User: An aspartate sits among the helix residues of this site on MRAB57_5429, a UPF0102 protein from Mycobacteriaceae. How does my nanobody engage it?

Target: MTTLKAMSRIQLGAMGEALAADHLRAMGLRILHRNWRCRHGELDVIACDDARRTVVFVEVKTRTGDAFGGLAYAVTERKVRRLRRLAGLWLAGQDDGWAAVRLDVIGVRLAQDRVPVITHLQGIG

Starting nanobody: EVQLVESGGGLVQAGGSLRLSCAASGSLSNIFLMGWYRQAPGKQRVVVASITTGGRTFYSNSVKGRFTISRDNAKNTVYLQMNSLKPEDTAVYYCWLKDAGGDQYWGQGTQVTVSS

The two are predicted to dock like this:
């Protein structure tokens, strides 16, 4: 396994998204899509809570330091509006109906010789 | 409540191998991580290896390439195969579990002693 020092930003992001997906599955959510793209942007992870018929759109931020400002940045009103717009575009292409829509942010902190740390902010919008 | 029971520790000569097992029982919903920590005499307890429910593994630098973590999801059991053991691996090894809610659980520990 590549050390954290040797990992590129792209590799760190991919690892963080995989860990976020594992976390969402541990919560009982089913992953519907990862890295969904359209001409207006990208949604990192799309999951659902089948029991509550809720679709959850998740932004994932991966870091190797202790800066918590990154998650606060991810929840700005402008970012929430962008996520909500992209969520609407994804939903328009789906046949399934959901009773609710939720926007989440997951922060993943990676450090050498430490377990990954997950911070999950549910319902940001 | 969650209970963790370790087994497989013991005395082994340097260069040898041991396999630790940890069985989890109790209220086992939403497990995110399972793994192993160790505490050598007079030192802090530190992570050795961990594995997510999805099978993603993490190793400390001191054991990478020598130890292998694996799990059996059906039995809620995590294993640590320890090869090429060194005297500095001597420690009490603790099974550890973290659920998706952030709650952590610890086993009672199993002694591993590596003689020179």
């Amino acid at each position: 396994m590549t050390t954290l020092k040797a990992m590129s930003r792209i590799q760190l992001g991919a690892m963080g998204e995989a860990l976020a997906a594992d976390h969402l599955r541990a919560m009982g959510l089913r992953i519907l899509h990862r890295n969904w793209r359209c001409r207006h942007g990208e949604l990192d992870v799309i999951a659902c809570d089948d029991a509550r018929r809720t679709v959850v759109f998740v932004e994932v931020k991966t870091r190797t330091g202790d800066a918590f400002g990154g998650l606060a940045y991810a929840v700005t009103e402008r970012k929430v509006r962008r996520l909500r717009r992209l969520a609407g575009l994804w939903l328009a292409g789906q046949d399934d109906g959901w009773a609710a829509v939720r926007l989440d942010v997951i922060g993943v902190r990676l450090a050498q010789d430490r377990v990954p740390v997950i911070t999950h902010l549910q319902g940001i919008g | 409540e969650v209970q963790l029971v370790e087994s497989g520790g013991g005395l082994v000569q340097a260069g040898g191998s041991l396999r630790l097992s940890c069985a989890a029982s109790g209220s086992l919903s939403n497990i995110f991580l399972m793994g192993w920590y160790r505490q050598a005499p007079g030192k802090q307890r530190v992570v050795v290896a961990s594995i997510t429910t999805g099978g993603r593994t993490f190793y400390s630098n001191s054991v990478k390439g020598r130890f292998t973590i694996s799990r059996d999801n059906a039995k809620n059991t995590v294993y640590l195969q320890m090869n090429s053991l060194k005297p500095e691996d001597t420690a009490v090894y603790y099974c550890w579990l973290k659920d998706a809610g952030g709650d952590q659980y610890w086993g009672q520990g199993t002694q591993v002693t590596v003689s020179s």

Advisor: All structures and binding effects here are computed, not measured. With each chain numbered sequentially, that aspartate is target Asp22, which hydrogen-bonds to binder Thr52 and lies against binder Phe32. The nanobody also covers a target loop running from Gln112 to Pro116.

User: Binder Asn30 in CDR1 grazes target Ala26, and Gly54 in CDR2 grazes target Asp22. Classify the effect of Asn30Asp plus Gly54Val on binding as increased, decreased, or unchanged.

Advisor: Decreased sharply, in the prediction, with no reliable pose. Added charge or bulk near target Asp22 may be responsible, but the edits can't be separated.

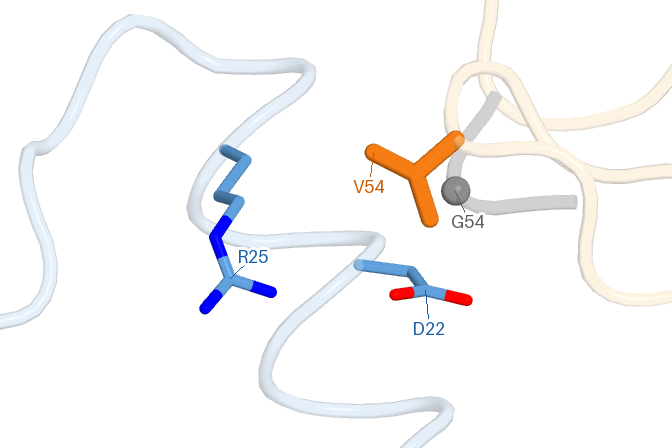
Gly54Val near target Asp22 and Arg25, with the old side chain gray, the new one orange and target residues blue. Here and below, any dashes link polar atoms that lie close in one sampled model; only those that persist from model to model count as bonds in the text.

User: Binder Phe32 in CDR1 rests against target Asp22, His23 and Ile118. How would you describe the impact of Phe32His?

Advisor: Strongly negative, most likely. No dependable binding geometry emerges, perhaps because the polar imidazole is a poor substitute for a nonpolar side chain against this helix.

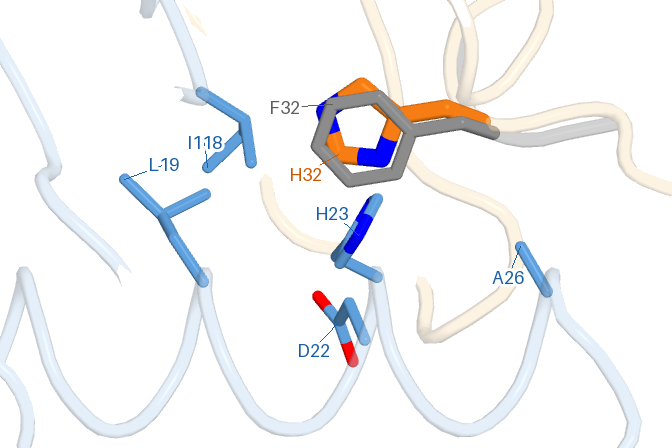
Phe32His laid onto the earlier design's pose, near target Asp22, His23 and Ile118.

User: Binder Leu33 in CDR1 contacts target Val115, while Gln104 in CDR3 has no lasting contact. Leu33Phe plus Gln104Glu: keep or toss, binding-wise?

Advisor: Keep; predicted binding improves, and this variant becomes the working design. Phe33 reaches target Pro116 as well as Val115, and binder Lys64 gains a hydrogen bond to the backbone of target Met1. The larger ring plausibly covers the nonpolar loop better. Glu104 makes no lasting contact, though a contribution from it can't be excluded.

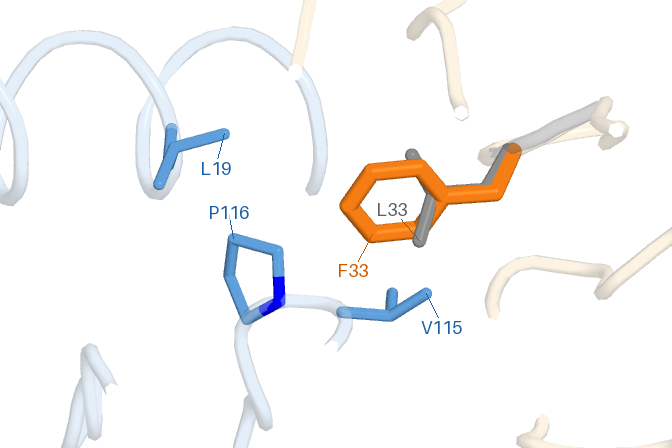
Leu33Phe beside target Leu19, Val115 and Pro116.

User: Binder Phe33 now lies on target Val115 and Pro116, and Gly54 skims target Asp22. How does Phe33Asp plus Gly54His look for binding?

Advisor: Very poor; modelled binding deteriorates greatly, leaving no trustworthy pose. Burying a carboxylate against valine and proline should be costly, although His54 may share the blame.

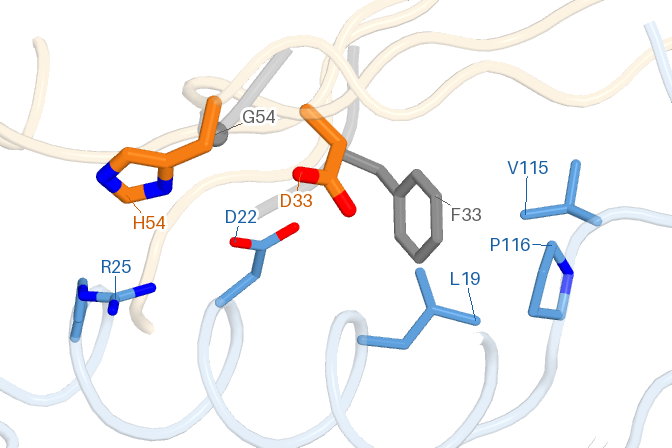
Phe33Asp and Gly54His with target Asp22, Val115 and Pro116.

User: In the working design, Phe32 contacts target Asp22, His23, Ala26 and Ile118. Is binding increased, decreased, or unchanged with Phe32Leu?

Advisor: Increased, by prediction, so Leu32 joins the working design. It retains target Asp22, His23 and Ala26 but gives up Ile118, and binder Ala100 loses target Met27. Those losses don't explain a gain; leucine may simply fit the helix surface more comfortably.

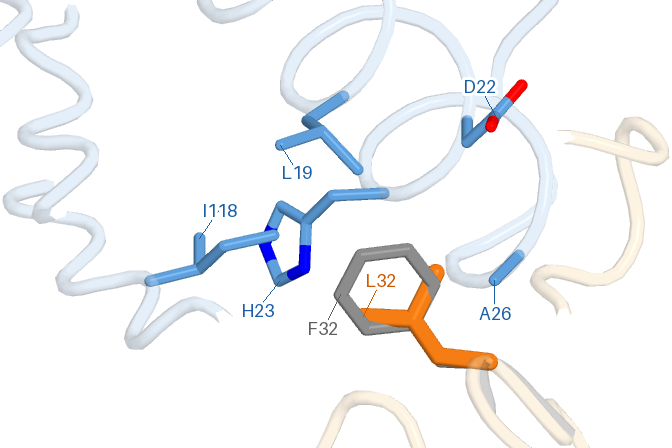
Phe32Leu among target Asp22, His23, Ala26 and Ile118.

User: Binder Lys98 in CDR3 has no persistent target contact. What impact would Lys98Arg have?

Advisor: Negligible, most likely. Arg98 hydrogen-bonds to the backbone of target Pro116, but that may only replace bonds to water. The working design keeps Lys98.

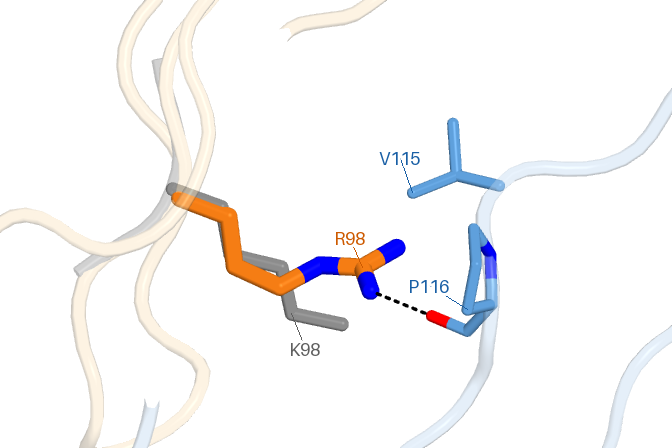
Lys98Arg near target Val115 and Pro116.

User: In CDR2, Gly54 brushes target Asp22 and Arg56 leans on target Ala18. Gly54Leu plus Arg56Asn: keep or toss?

Advisor: Toss; computed binding worsens drastically, and the nanobody can't be placed with confidence. Leucine might crowd the helix, or removing arginine's reach and positive charge near target Asp22 might hurt.

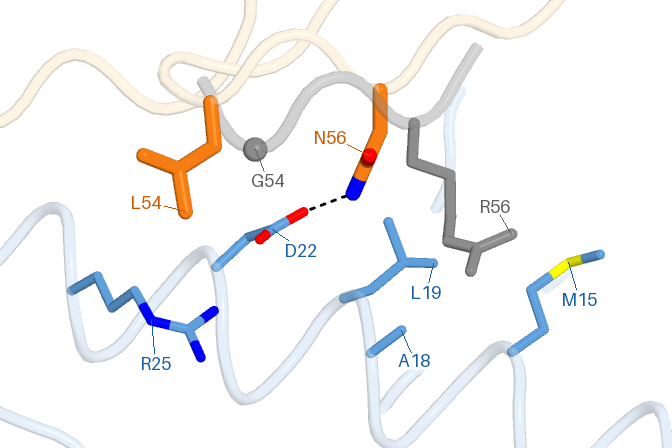
Arg56Asn and Gly54Leu with target Ala18, Leu19 and Asp22.

User: Binder Tyr59, also in CDR2, lightly touches target Gln112 and Asp113, as Gly54 does target Asp22. How does Gly54Asn plus Tyr59Asn look?

Advisor: Poor; predicted binding deteriorates. Asn54 settles against target Asp22, while Asn59 only grazes target Asp113. Binder Asn61 gains packing with that same Asp113, but binder Tyr37 loses target Val115. Losing either glycine's flexibility or the tyrosine ring could shift the fit.

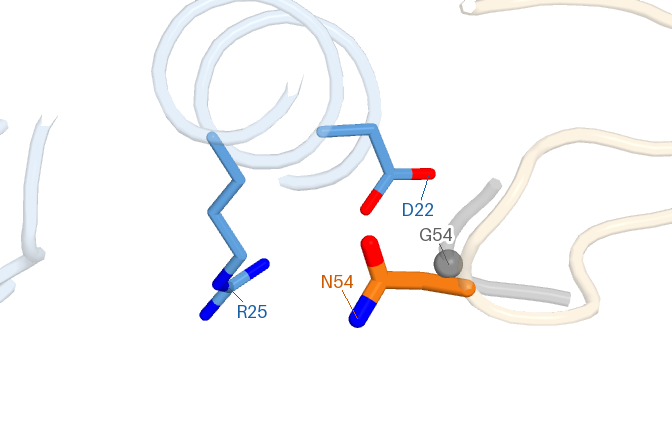
Gly54Asn beside target Asp22 and Arg25.

User: Binder Leu32 sits on target Asp22, His23 and Ala26, and Thr57 in CDR2 just reaches target Met1. Classify binding after Leu32Tyr plus Thr57Tyr as increased, decreased, or unchanged.

Advisor: Greatly decreased, as modelled, with no convincing pose. Phenylalanine is tolerated at binder position 32, so tyrosine's hydroxyl is a suspect, but so is the bulk of Tyr57.

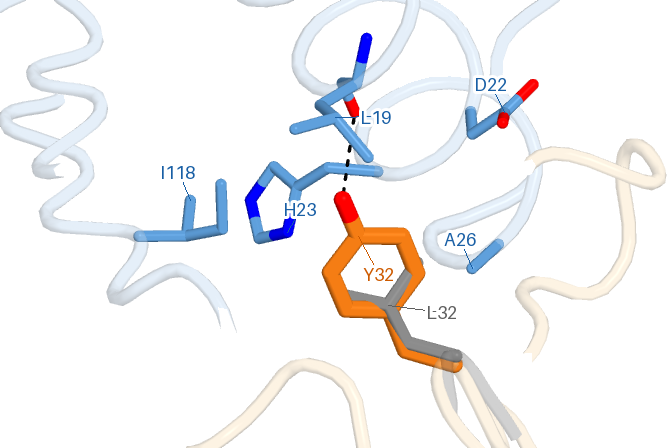
Leu32Tyr with target Asp22, His23 and Ala26.

User: Binder Phe58 in CDR2 nestles against target Met1, Leu19 and Pro116. How would you describe the impact of Phe58Val?

Advisor: Probably negligible. Val58 holds only target Pro116, and binder Lys64 loses its hydrogen bond to target Met1. That suggests the lost contacts contribute little. Phe58 stays in the working design.

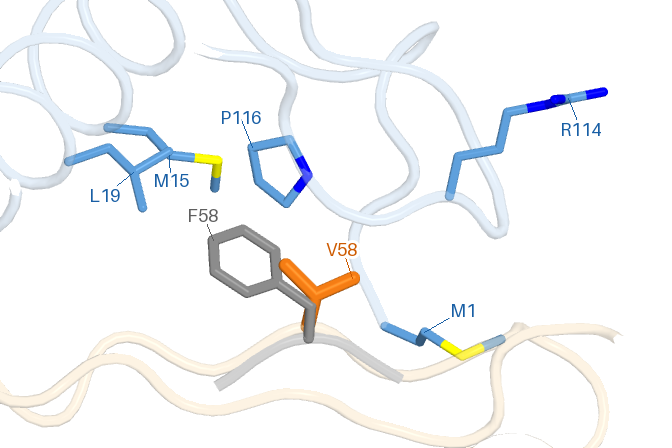
Phe58Val near target Met1, Leu19 and Pro116.

User: Binder Thr57 has only that glancing contact with target Met1. Thr57Ala: keep or toss?

Advisor: Either. Predicted binding is essentially unaffected. Ala57 still brushes target Met1, so threonine's hydroxyl seems to add little here. The working design retains Thr57.

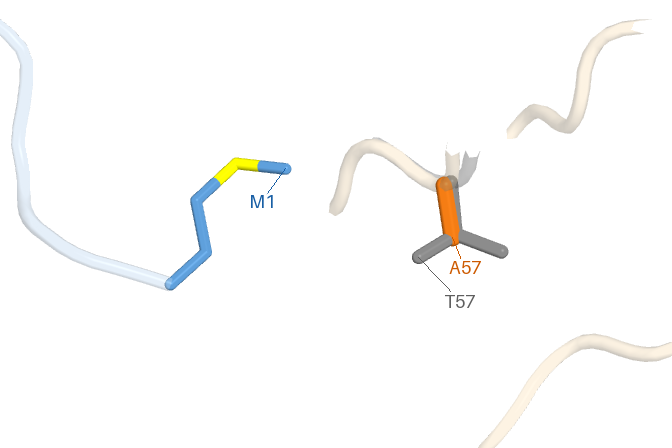
Thr57Ala beside target Met1.

User: Back to binder Leu32, against target Asp22, His23 and Ala26. How does Leu32Ile look for binding?

Advisor: Very poor; binding is expected to deteriorate steeply. Ile32 keeps target Asp22 and His23 but misses Ala26. The two side chains are isomers, so shape is the likely cause: isoleucine branches next to the backbone, whereas leucine and phenylalanine branch one carbon farther out.

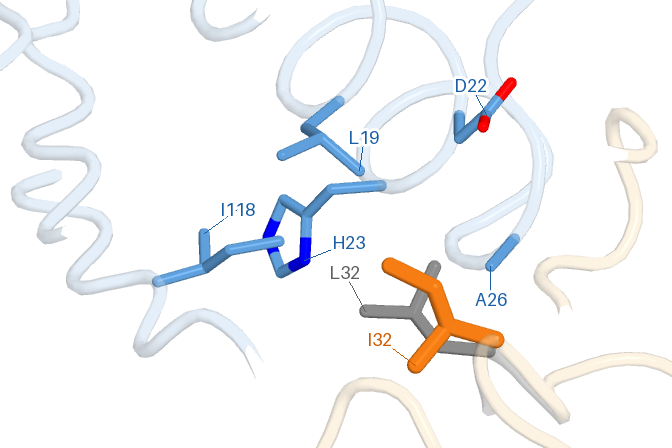
Leu32Ile among target Asp22, His23 and Ala26.

User: In the working design, Phe33 covers target Val115, Pro116 and Ile118, and Phe58 meets target Met1, Leu19 and Pro116. Does Phe33Gln plus Phe58Ile leave binding increased, decreased, or unchanged?

Advisor: Decreased heavily, the prediction says, and the pose is uncertain. Since valine is tolerated at binder position 58, polar Gln33 facing a nonpolar patch is the likelier cause, though no variant isolates it.

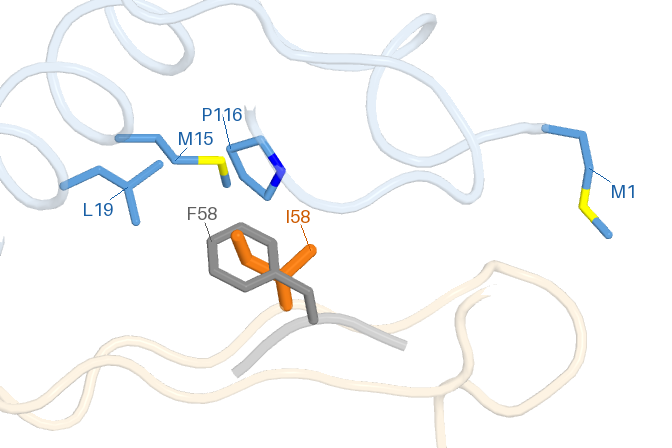
Phe58Ile with target Met1, Leu19 and Pro116.

User: Binder Thr52 in CDR2 hydrogen-bonds to target Asp22, and Leu32 contacts target Asp22, His23 and Ala26. What is the impact of Leu32His plus Thr52Ala?

Advisor: Severely negative, most likely, with no credible pose. Histidine at binder position 32 already fares badly alone, and alanine can't supply threonine's hydrogen bond. What Thr52Ala costs by itself is unknown.

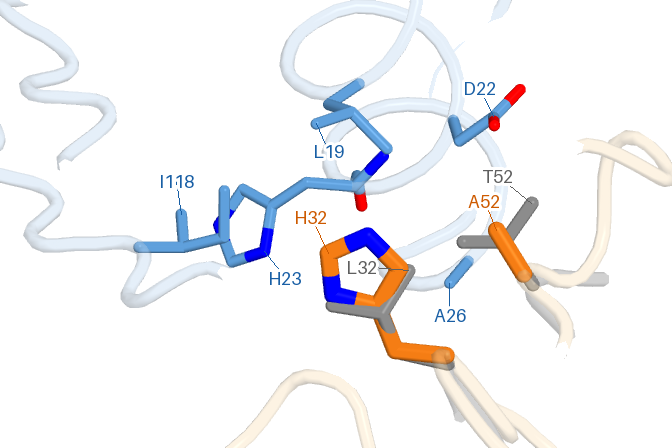
Leu32His and Thr52Ala near target Asp22, His23 and Ala26.

User: Binder Asn30 only skims target Ala26. Asn30Leu: keep or toss, binding-wise?

Advisor: Toss; modelled binding is far worse. Leu30 picks up target Met27, but in the binder's framework Tyr37 loses target Val115 and Val47 loses target Arg114. The new helix contact may tilt the nanobody away from the loop.

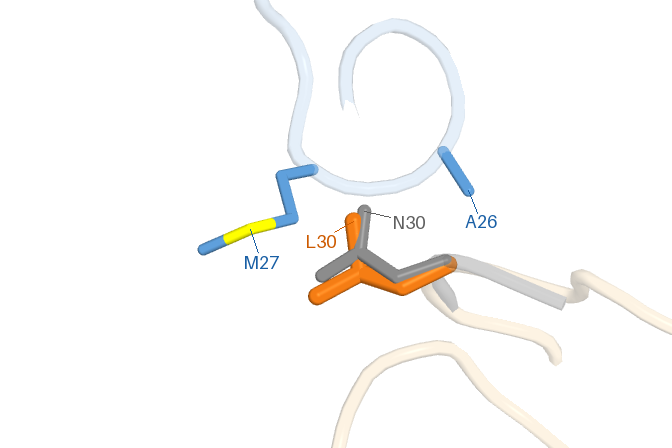
Asn30Leu beside target Ala26 and Met27.

User: Which design comes out best overall?

Advisor: The working design carrying Phe32Leu, Leu33Phe and Gln104Glu. It is predicted to bind better than the start, and its interface is modelled with confidence.

Final nanobody: EVQLVESGGGLVQAGGSLRLSCAASGSLSNILFMGWYRQAPGKQRVVVASITTGGRTFYSNSVKGRFTISRDNAKNTVYLQMNSLKPEDTAVYYCWLKDAGGDEYWGQGTQVTVSS

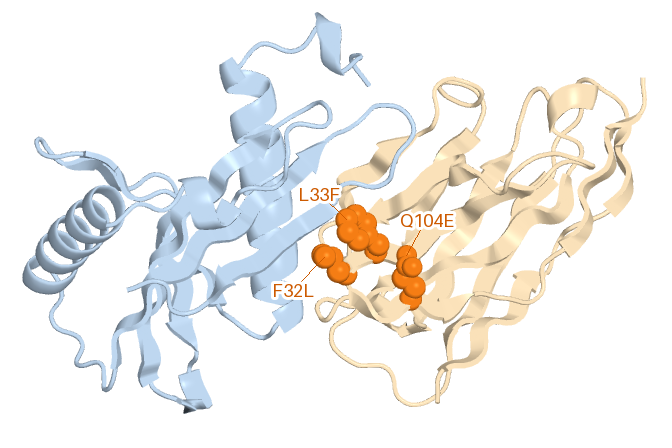
The whole final complex, with the target pale blue, the binder pale orange and side chains that differ from the start as orange spheres.

User: What does this target want from a binder?

Advisor: The predictions favor holding the helix and the loop together. Against target Asp22, His23 and Ala26, they prefer leucine at binder position 32, with phenylalanine second. Binder Thr52 offers its hydroxyl to that aspartate. Over target Val115, Pro116 and Ile118, they favor a large nonpolar side chain such as binder Phe33.

Binder Tyr37, Val47 and Trp96 also surround target Val115, and binder Asn61 hydrogen-bonds to target Gln112 and Asp113, though no variant tests these positions. Binder positions 57, 58 and 98 tolerate alanine, valine and arginine respectively.

The predictions disfavor histidine or isoleucine at binder position 32 and leucine at 30. From paired edits only, they also argue against tyrosine at 32, polar side chains at 33 and replacing Gly54. Overall, they appear to reward a side chain's fit more than an extra contact.